The binder covered a mostly helical surface, with exposed aromatic and aliphatic side chains and short adjoining loops, on a four helix bundle protein from an Acidobacteriota bacterium. All structures and outcomes here came from computation, and no affinity was measured.

Target, possibly one domain of the protein: MARASFWLSHGSMGIKRLDDLVAFKEAVAFKVEVYALVRRSAGADRDFRYRDQLFDAASSVEANIAEGWRRFAAPDMIRFLRYATGSLEEARVRLLDGVDRGYFTREACDGALVHAARCGAATTNLIKSLERFRK

Starting minibinder: MSEEAKEIEDELFELLRDINERYGDSLPDEINRALVQIVASRADAAVEGGATVEELEALLEDVREIFRYVEELHREEEQ

A model of the two together, with the target as the first chain:
Amino acid sequence: MARASFWLSHGSMGIKRLDDLVAFKEAVAFKVEVYALVRRSAGADRDFRYRDQLFDAASSVEANIAEGWRRFAAPDMIRFLRYATGSLEEARVRLLDGVDRGYFTREACDGALVHAARCGAATTNLIKSLERFRK
Amino acid sequence: MSEEAKEIEDELFELLRDINERYGDSLPDEINRALVQIVASRADAAVEGGATVEELEALLEDVREIFRYVEELHREEEQ
């Protein structure tokens, strides 16, 4: 009873919800920008292999962050955050490949790339902080 | 980040490390999650322009309360 009462009395201790985590918010924003960008480009939208590979990479970023967030142990969370970093780099490279293919201007990608950079920074800082914490 | 903020941050992580060294194998899942959430708040503050002294003090107090709670749990188990 005293153990449960402790948490009820002290309220929020930092980030309680996945939706409040900066890395996750930026991953979702990145994904949404990528979806919108592809849908505005007839070339990208009709290139099913390019589109599907880009969408898979972009959605995998947030999925891996969410998996890490559901873990209780720092090493498990770090593992999934590292997977998210890999998916983010893949998605960023494929998005810029769309510029090379003529599907987007570089300027049209700026919004998505800002969210990618913020997501990468947040994920890296979270990994570093968890590494300082883990035993 | 100010010198005061750096000192508080160092104390925060030193205390987090102490908890893990002393009790890490026996921490309830809810305590581990609370510690991870505090670490996430610190990491997020760094991304958003650095943590203020006030934010770091609040996190440090949260960790101190967790430490006291964990020590009480340990004392009850020892009889």

The 79-residue binder laid helix 2 across this surface, flanked by helices 1 and 3. Each step applied substitutions to the incumbent, the best design so far.

## Step 1

For R33I, L35N and V36I in helix 2, with E76Y in helix 3, the predicted binding verdict was strongly unfavorable. The variant could not be placed reliably. Binder R33, L35 and V36 had rested on target F72, F133 and M77, respectively, while E76 had no lasting contact. Polar asparagine may have been a poor partner for an aromatic ring, but no single cause was isolated.

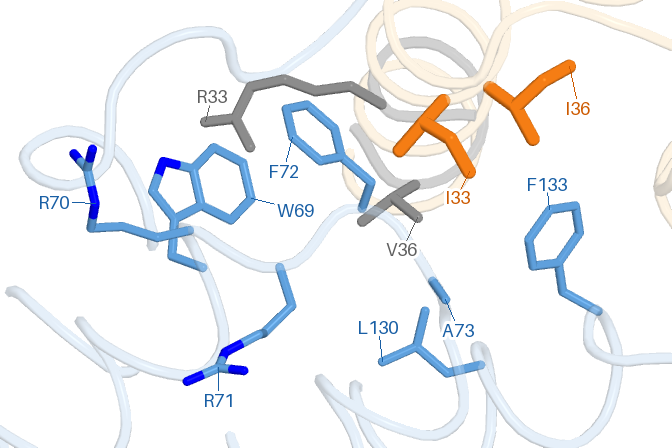
R33I and V36I, overlaid on the earlier pose near target F72, A73 and F133, with old side chains gray, new ones orange and target residues blue. Dashes in these pictures mark polar contacts in a single prediction; the text goes by what most predictions agree on, which may be fewer bonds.

## Step 2

The binder bearing I31E and A46M (helix 2) with I66Q and E76R (helix 3) was predicted to engage the target far less tightly than the incumbent. No dependable binding mode emerged. Binder I31 had leaned on target W7 and I66 on target M13, while A46 only grazed target N125. Turning both isoleucines polar plausibly removed useful hydrophobic packing.

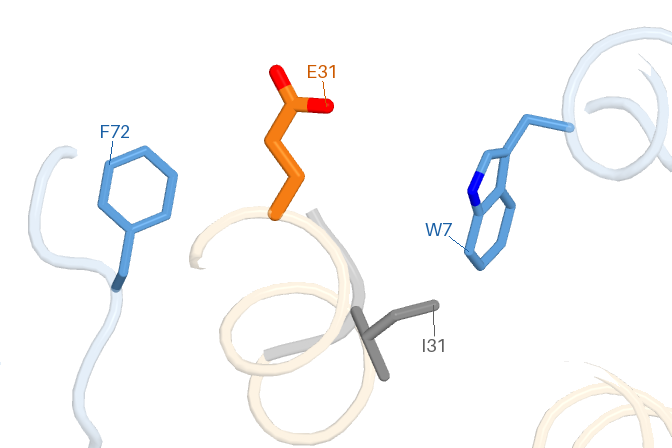
I31E, overlaid on the earlier pose near target W7 and F72.

## Step 3

Carrying E9G and D10S (helix 1), A43R (helix 2) and Y69H (helix 3), the binder was expected to be much weaker. Its position became uncertain. Binder A43 had sat against target N125 and L126, where arginine might not fit. Binder Y69 had touched target F6 and hydrogen-bonded to the backbone of target R3. The helix 1 positions had no persistent contacts, although glycine can destabilize a helix.

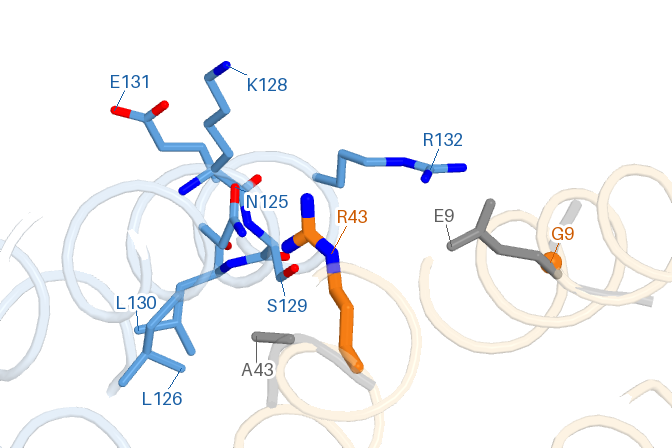
A43R and E9G, overlaid on the earlier pose near target N125, L126 and R132.

## Step 4

For I31V (helix 2) with E55L, E65A and E76R (helix 3), the computed verdict was neutral, and the incumbent stayed. Binder position 31 let go of target W7, and position 65 lost its hydrogen bond and packing with target H10. Binder L55 found no regular partner, and R76 only brushed target M1. The lost contacts therefore seemed dispensable in this combination.

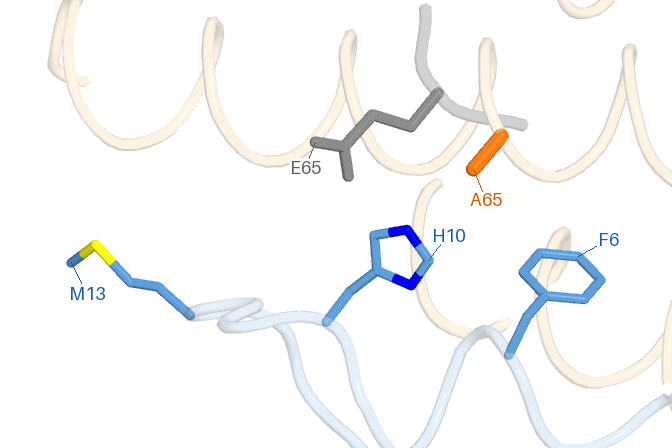
E65A beside target F6, H10 and M13.

## Step 5

With V36I and V47F, both in helix 2, the binder was predicted to engage the target far more tightly, and it became the incumbent. Binder I36 kept the valine's contact with target M77 and added A73, A74 and F133. Binder F47 kept target A122 and N125 and added V22 and A121. The larger hydrophobic side chains probably filled space that the valines had left open.

Elsewhere, binder R33 gained a hydrogen bond to the backbone of target R70, D62 gained one to target S12, and A40 met target W69. Binder N20 lost its hydrogen bond to target F133. V36I had also appeared in step 1, so it evidently did not settle an outcome alone.

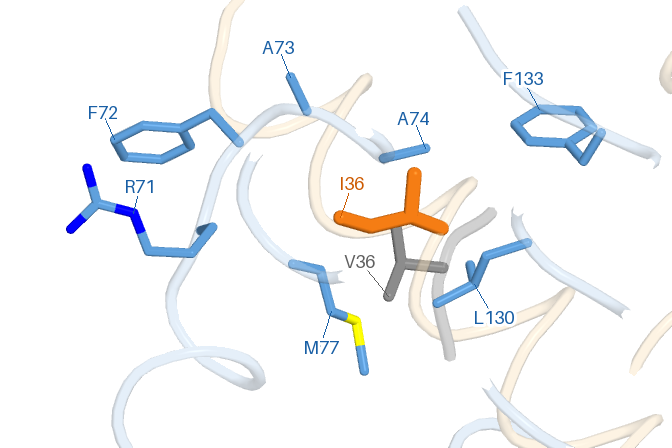
V36I among target A73, A74, M77 and F133.

## Step 6

Carrying E30L, Q37Y, S41A and D44Y, all in helix 2, the binder was probably much weaker, by prediction. The model found no convincing placement. Binder D44 had formed a salt bridge with target K16 and a hydrogen bond to the backbone of target V22. Binder Q37 and S41 had bonded to the backbones of target W69 and K16, while E30 scarcely reached target F72. Tyrosine and alanine were unlikely to reproduce this polar network.

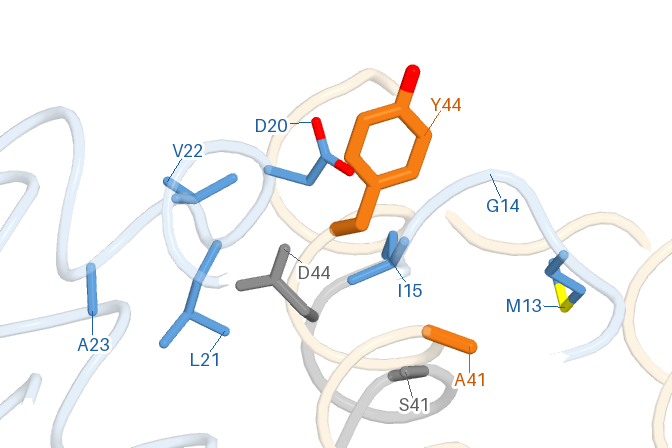
D44Y and S41A near target I15, L21 and V22.

## Step 7

For A43W (helix 2) and L59S (helix 3), the predicted verdict was strongly unfavorable. The complex had no well-defined arrangement. Binder A43 had been close enough for its backbone to hydrogen-bond to target N125, so tryptophan may have crowded the interface, as suspected for arginine. Serine also removed the leucine that had lain against target G14, leaving the cause shared or uncertain.

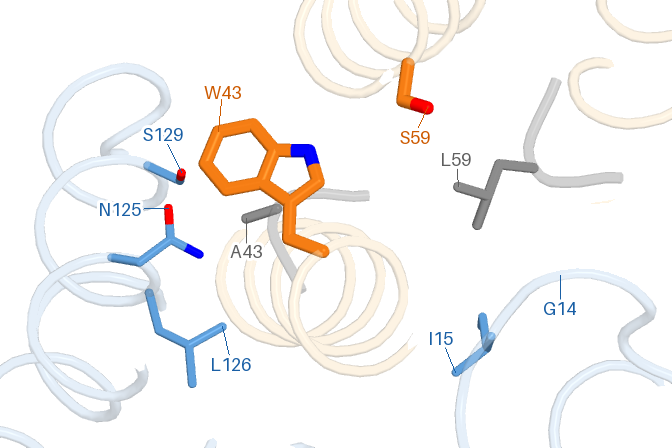
A43W and L59S, overlaid on the earlier pose near target G14, N125 and L126.

## Step 8

The binder bearing L16W (helix 1) with E30Y, R33Y and S41W (helix 2) was computed to engage the target far less tightly. The new rings did make contacts: binder W16 packed and hydrogen-bonded with target F133, and Y30 reached target L8. However, binder Y33 and W41 lost the hydrogen bonds to the backbones of target R70 and K16, and binder Q37 and I38 left target I15. Added aromatic surface apparently did not repay the disturbed fit.

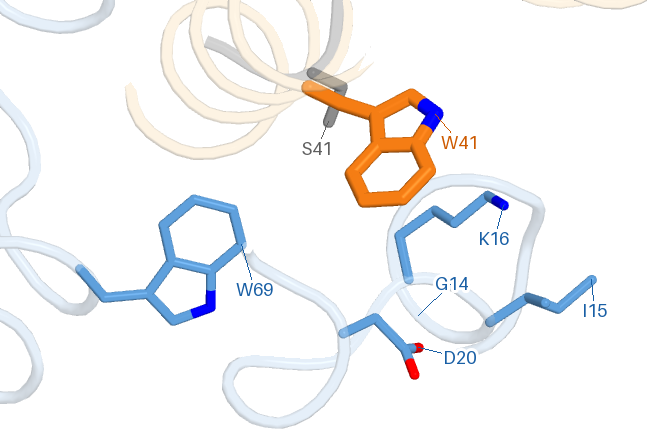
S41W beside target I15, K16 and D20.

## Step 9

Carrying L35Y, I36L, V39Y and D44V in helix 2, the binder was expected to be far weaker. No trustworthy pose remained. Binder V39 had nestled against target S129, L130 and F133, possibly too tight a site for tyrosine. Valine at binder position 44 could form neither the salt bridge nor a side-chain hydrogen bond. Binder L35 had only skimmed target F133, and I36L kept that position aliphatic.

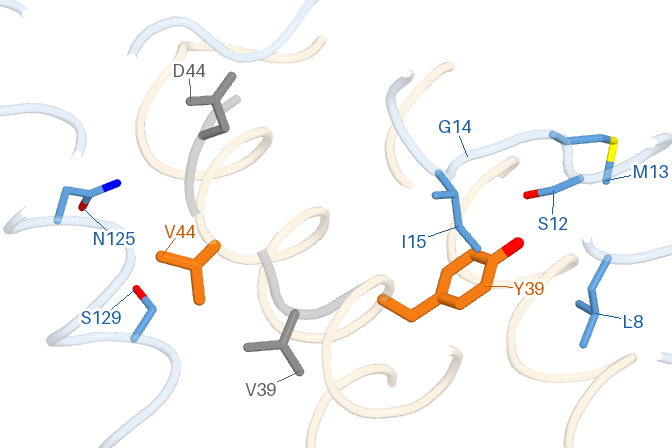
D44V and V39Y, overlaid on the earlier pose with target I15, N125 and S129.

## Step 10

For N20L (helix 1) with I31V, N32V and F47V (helix 2), the modelled verdict was strongly unfavorable. Binder L20 still met target F133, and positions 31 and 32 had been marginal. Binder V47, however, lost target V22 and A121, while R33 lost its hydrogen bond to target R70. Removing the phenylalanine ring looked the likeliest cost.

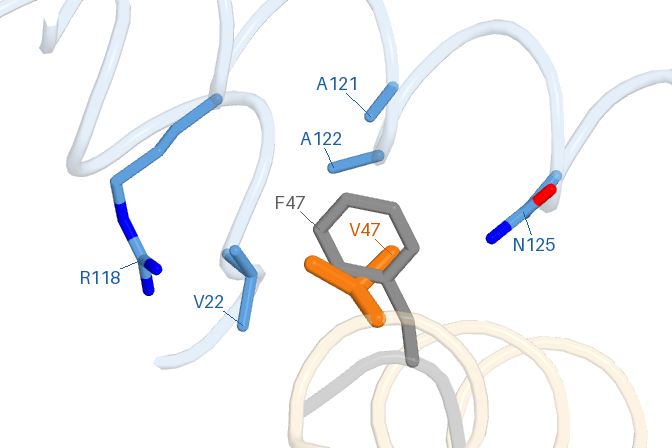
F47V beside target V22, A121, A122 and N125.

## Step 11

With N32Q, I36L, R42H and A43S in helix 2, the binder was predicted to engage the target about as tightly as the incumbent, which was retained. Binder L36 kept the isoleucine's partners and, like Q32, lay against target F72. Binder H42 remained peripheral, while S43 added hydrogen bonds to target N125 and the L126 backbone. Binder E9 and D10 gained salt bridges with target R132, but Q37 and S41 lost their hydrogen bonds, so gains and losses may have cancelled.

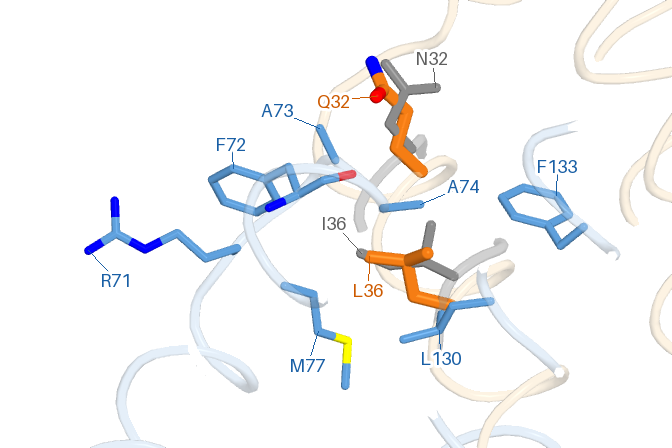
I36L and N32Q near target F72, A73, M77 and F133.

## Step 12

Carrying F47V (helix 2) and A58D (helix 3), the binder was predicted to be much weaker. Binder V47 held only target N125, giving up V22, A121 and A122. Binder D58 lost the alanine's packing with target M13, and L59 left target G14. This second large drop with F47V supported a role for the ring, although the new charge could also have contributed.

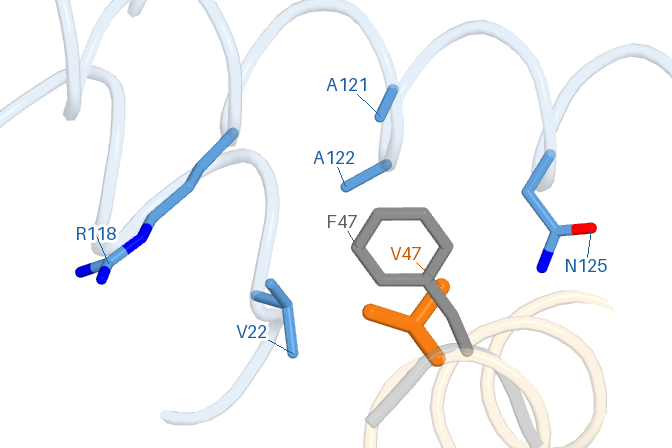
F47V near target V22, A121, A122 and N125.

## Step 13

For I31T, A40M and R42I (helix 2) with L59M (helix 3), the computed verdict was unfavorable. Binder M40 reached beyond target W69 to M77, L126 and L130, but positions 31, 42 and 59 were left without stable partners. Binder Q37 lost target I15, E48 lost target V22, and D62 lost its bond to the backbone of target G14. The longer methionine may have gained packing by shifting its neighbors.

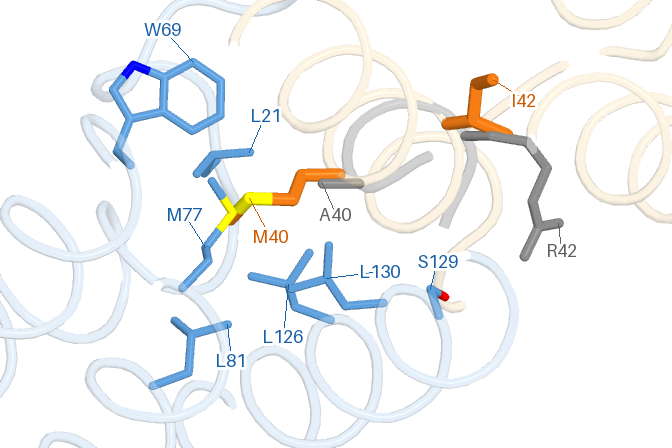
A40M and R42I near target W69, M77, L126 and L130.

## Step 14

The binder bearing D29F and D44V, both in helix 2, was expected to engage the target far less tightly. It could not be positioned with confidence. Binder D29 had touched target F72, and D44 had tied together target K16 and V22. Every variant replacing D44 had now lost a reliable pose, suggesting that the carboxylate anchored this region, although it was never changed alone.

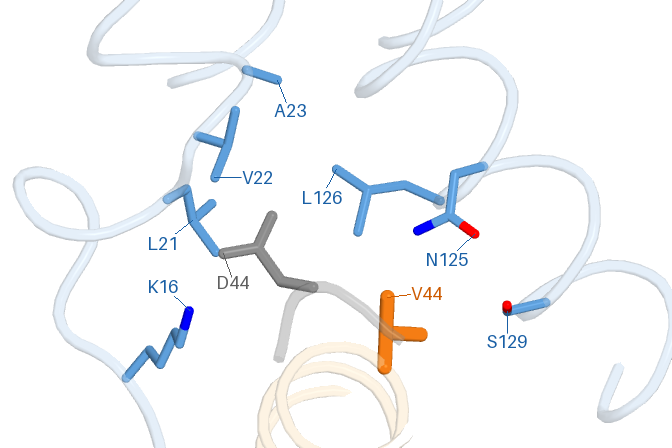
D44V, overlaid on the earlier pose near target K16, L21 and V22.

## Step 15

Carrying N20V (helix 1), I38L (helix 2), and L59F and D62A (helix 3), the binder was predicted to be weaker. Binder V20, L38 and F59 preserved packing with target F133, I15 and G14, respectively. Binder A62 merely touched target M13, whereas the aspartate had hydrogen-bonded to target S12 and the backbone from M13 to I15. A carboxylate suits exposed backbone amides, and its removal was the most evident loss.

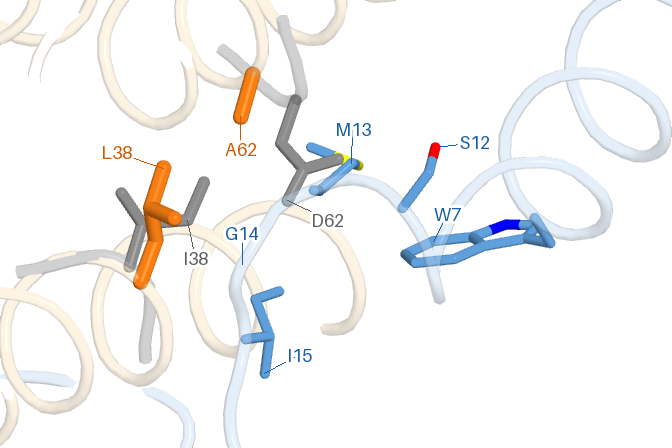
D62A and I38L near target S12, M13, G14 and I15.

## Step 16

For E9M and E21R (helix 1), A43S (helix 2) and E55Y (helix 3), the predicted verdict was favorable, and the variant became the incumbent. Two formerly idle binder positions joined the interface: R21 hydrogen-bonded to the backbone of target K135, and Y55 packed and hydrogen-bonded with target G14. Binder S43 bonded to target S129 and the N125 backbone, while M9 stayed unengaged. Binder F13 and R17 also settled against target F133. The additions at the edges probably helped, but none was isolated, and A43S had also appeared in a neutral step.

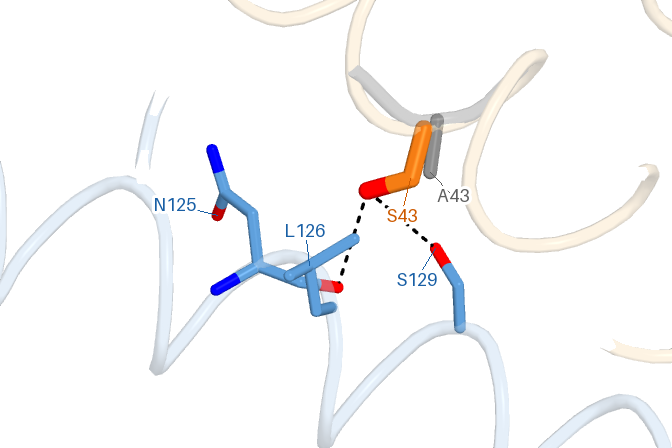
A43S beside target N125, L126 and S129.

## What the target wanted

The best design came from step 16 and carried V36I, V47F, E9M, E21R, A43S and E55Y. Its interface was modelled with confidence, and it was predicted to bind far better than the start.

Final design: MSEEAKEIMDELFELLRDINRRYGDSLPDEINRALIQIVASRSDAAFEGGATVEYLEALLEDVREIFRYVEELHREEEQ

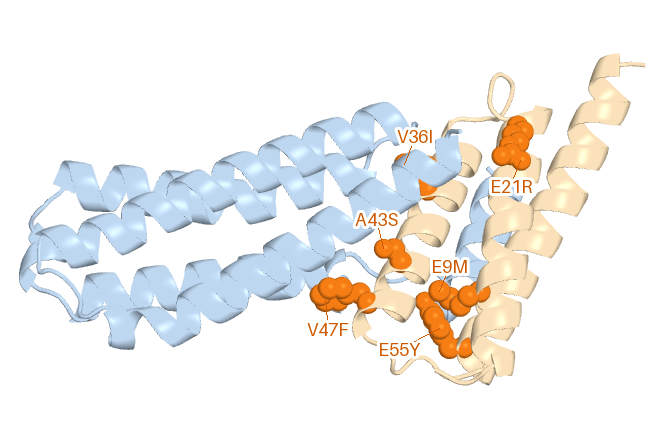
The final complex, with the target pale blue, the binder pale orange and side chains differing from the start as orange spheres.

The predictions favored a closely fitted helix 2. On the binder, that meant phenylalanine at 47 against target V22, A121 and A122, isoleucine or leucine at 36 against target A73, A74 and M77, and compact side chains at 39 and 40. Position 43 suited alanine or serine, and position 44 an aspartate facing target K16 and the V22 backbone.

Around this core, the predictions favored side chains able to hydrogen-bond to the target's backbone: binder R33, Q37 and S41, with R21 and Y55 at the edges. Binder D62 also seemed worth keeping, although its bonds were not evident in the final model. With most substitutions tested in groups, the tentative advice was to avoid bulk at binder positions 39, 41 and 43, valine at 47, and hydrophobic replacements for the polar anchors, especially D44.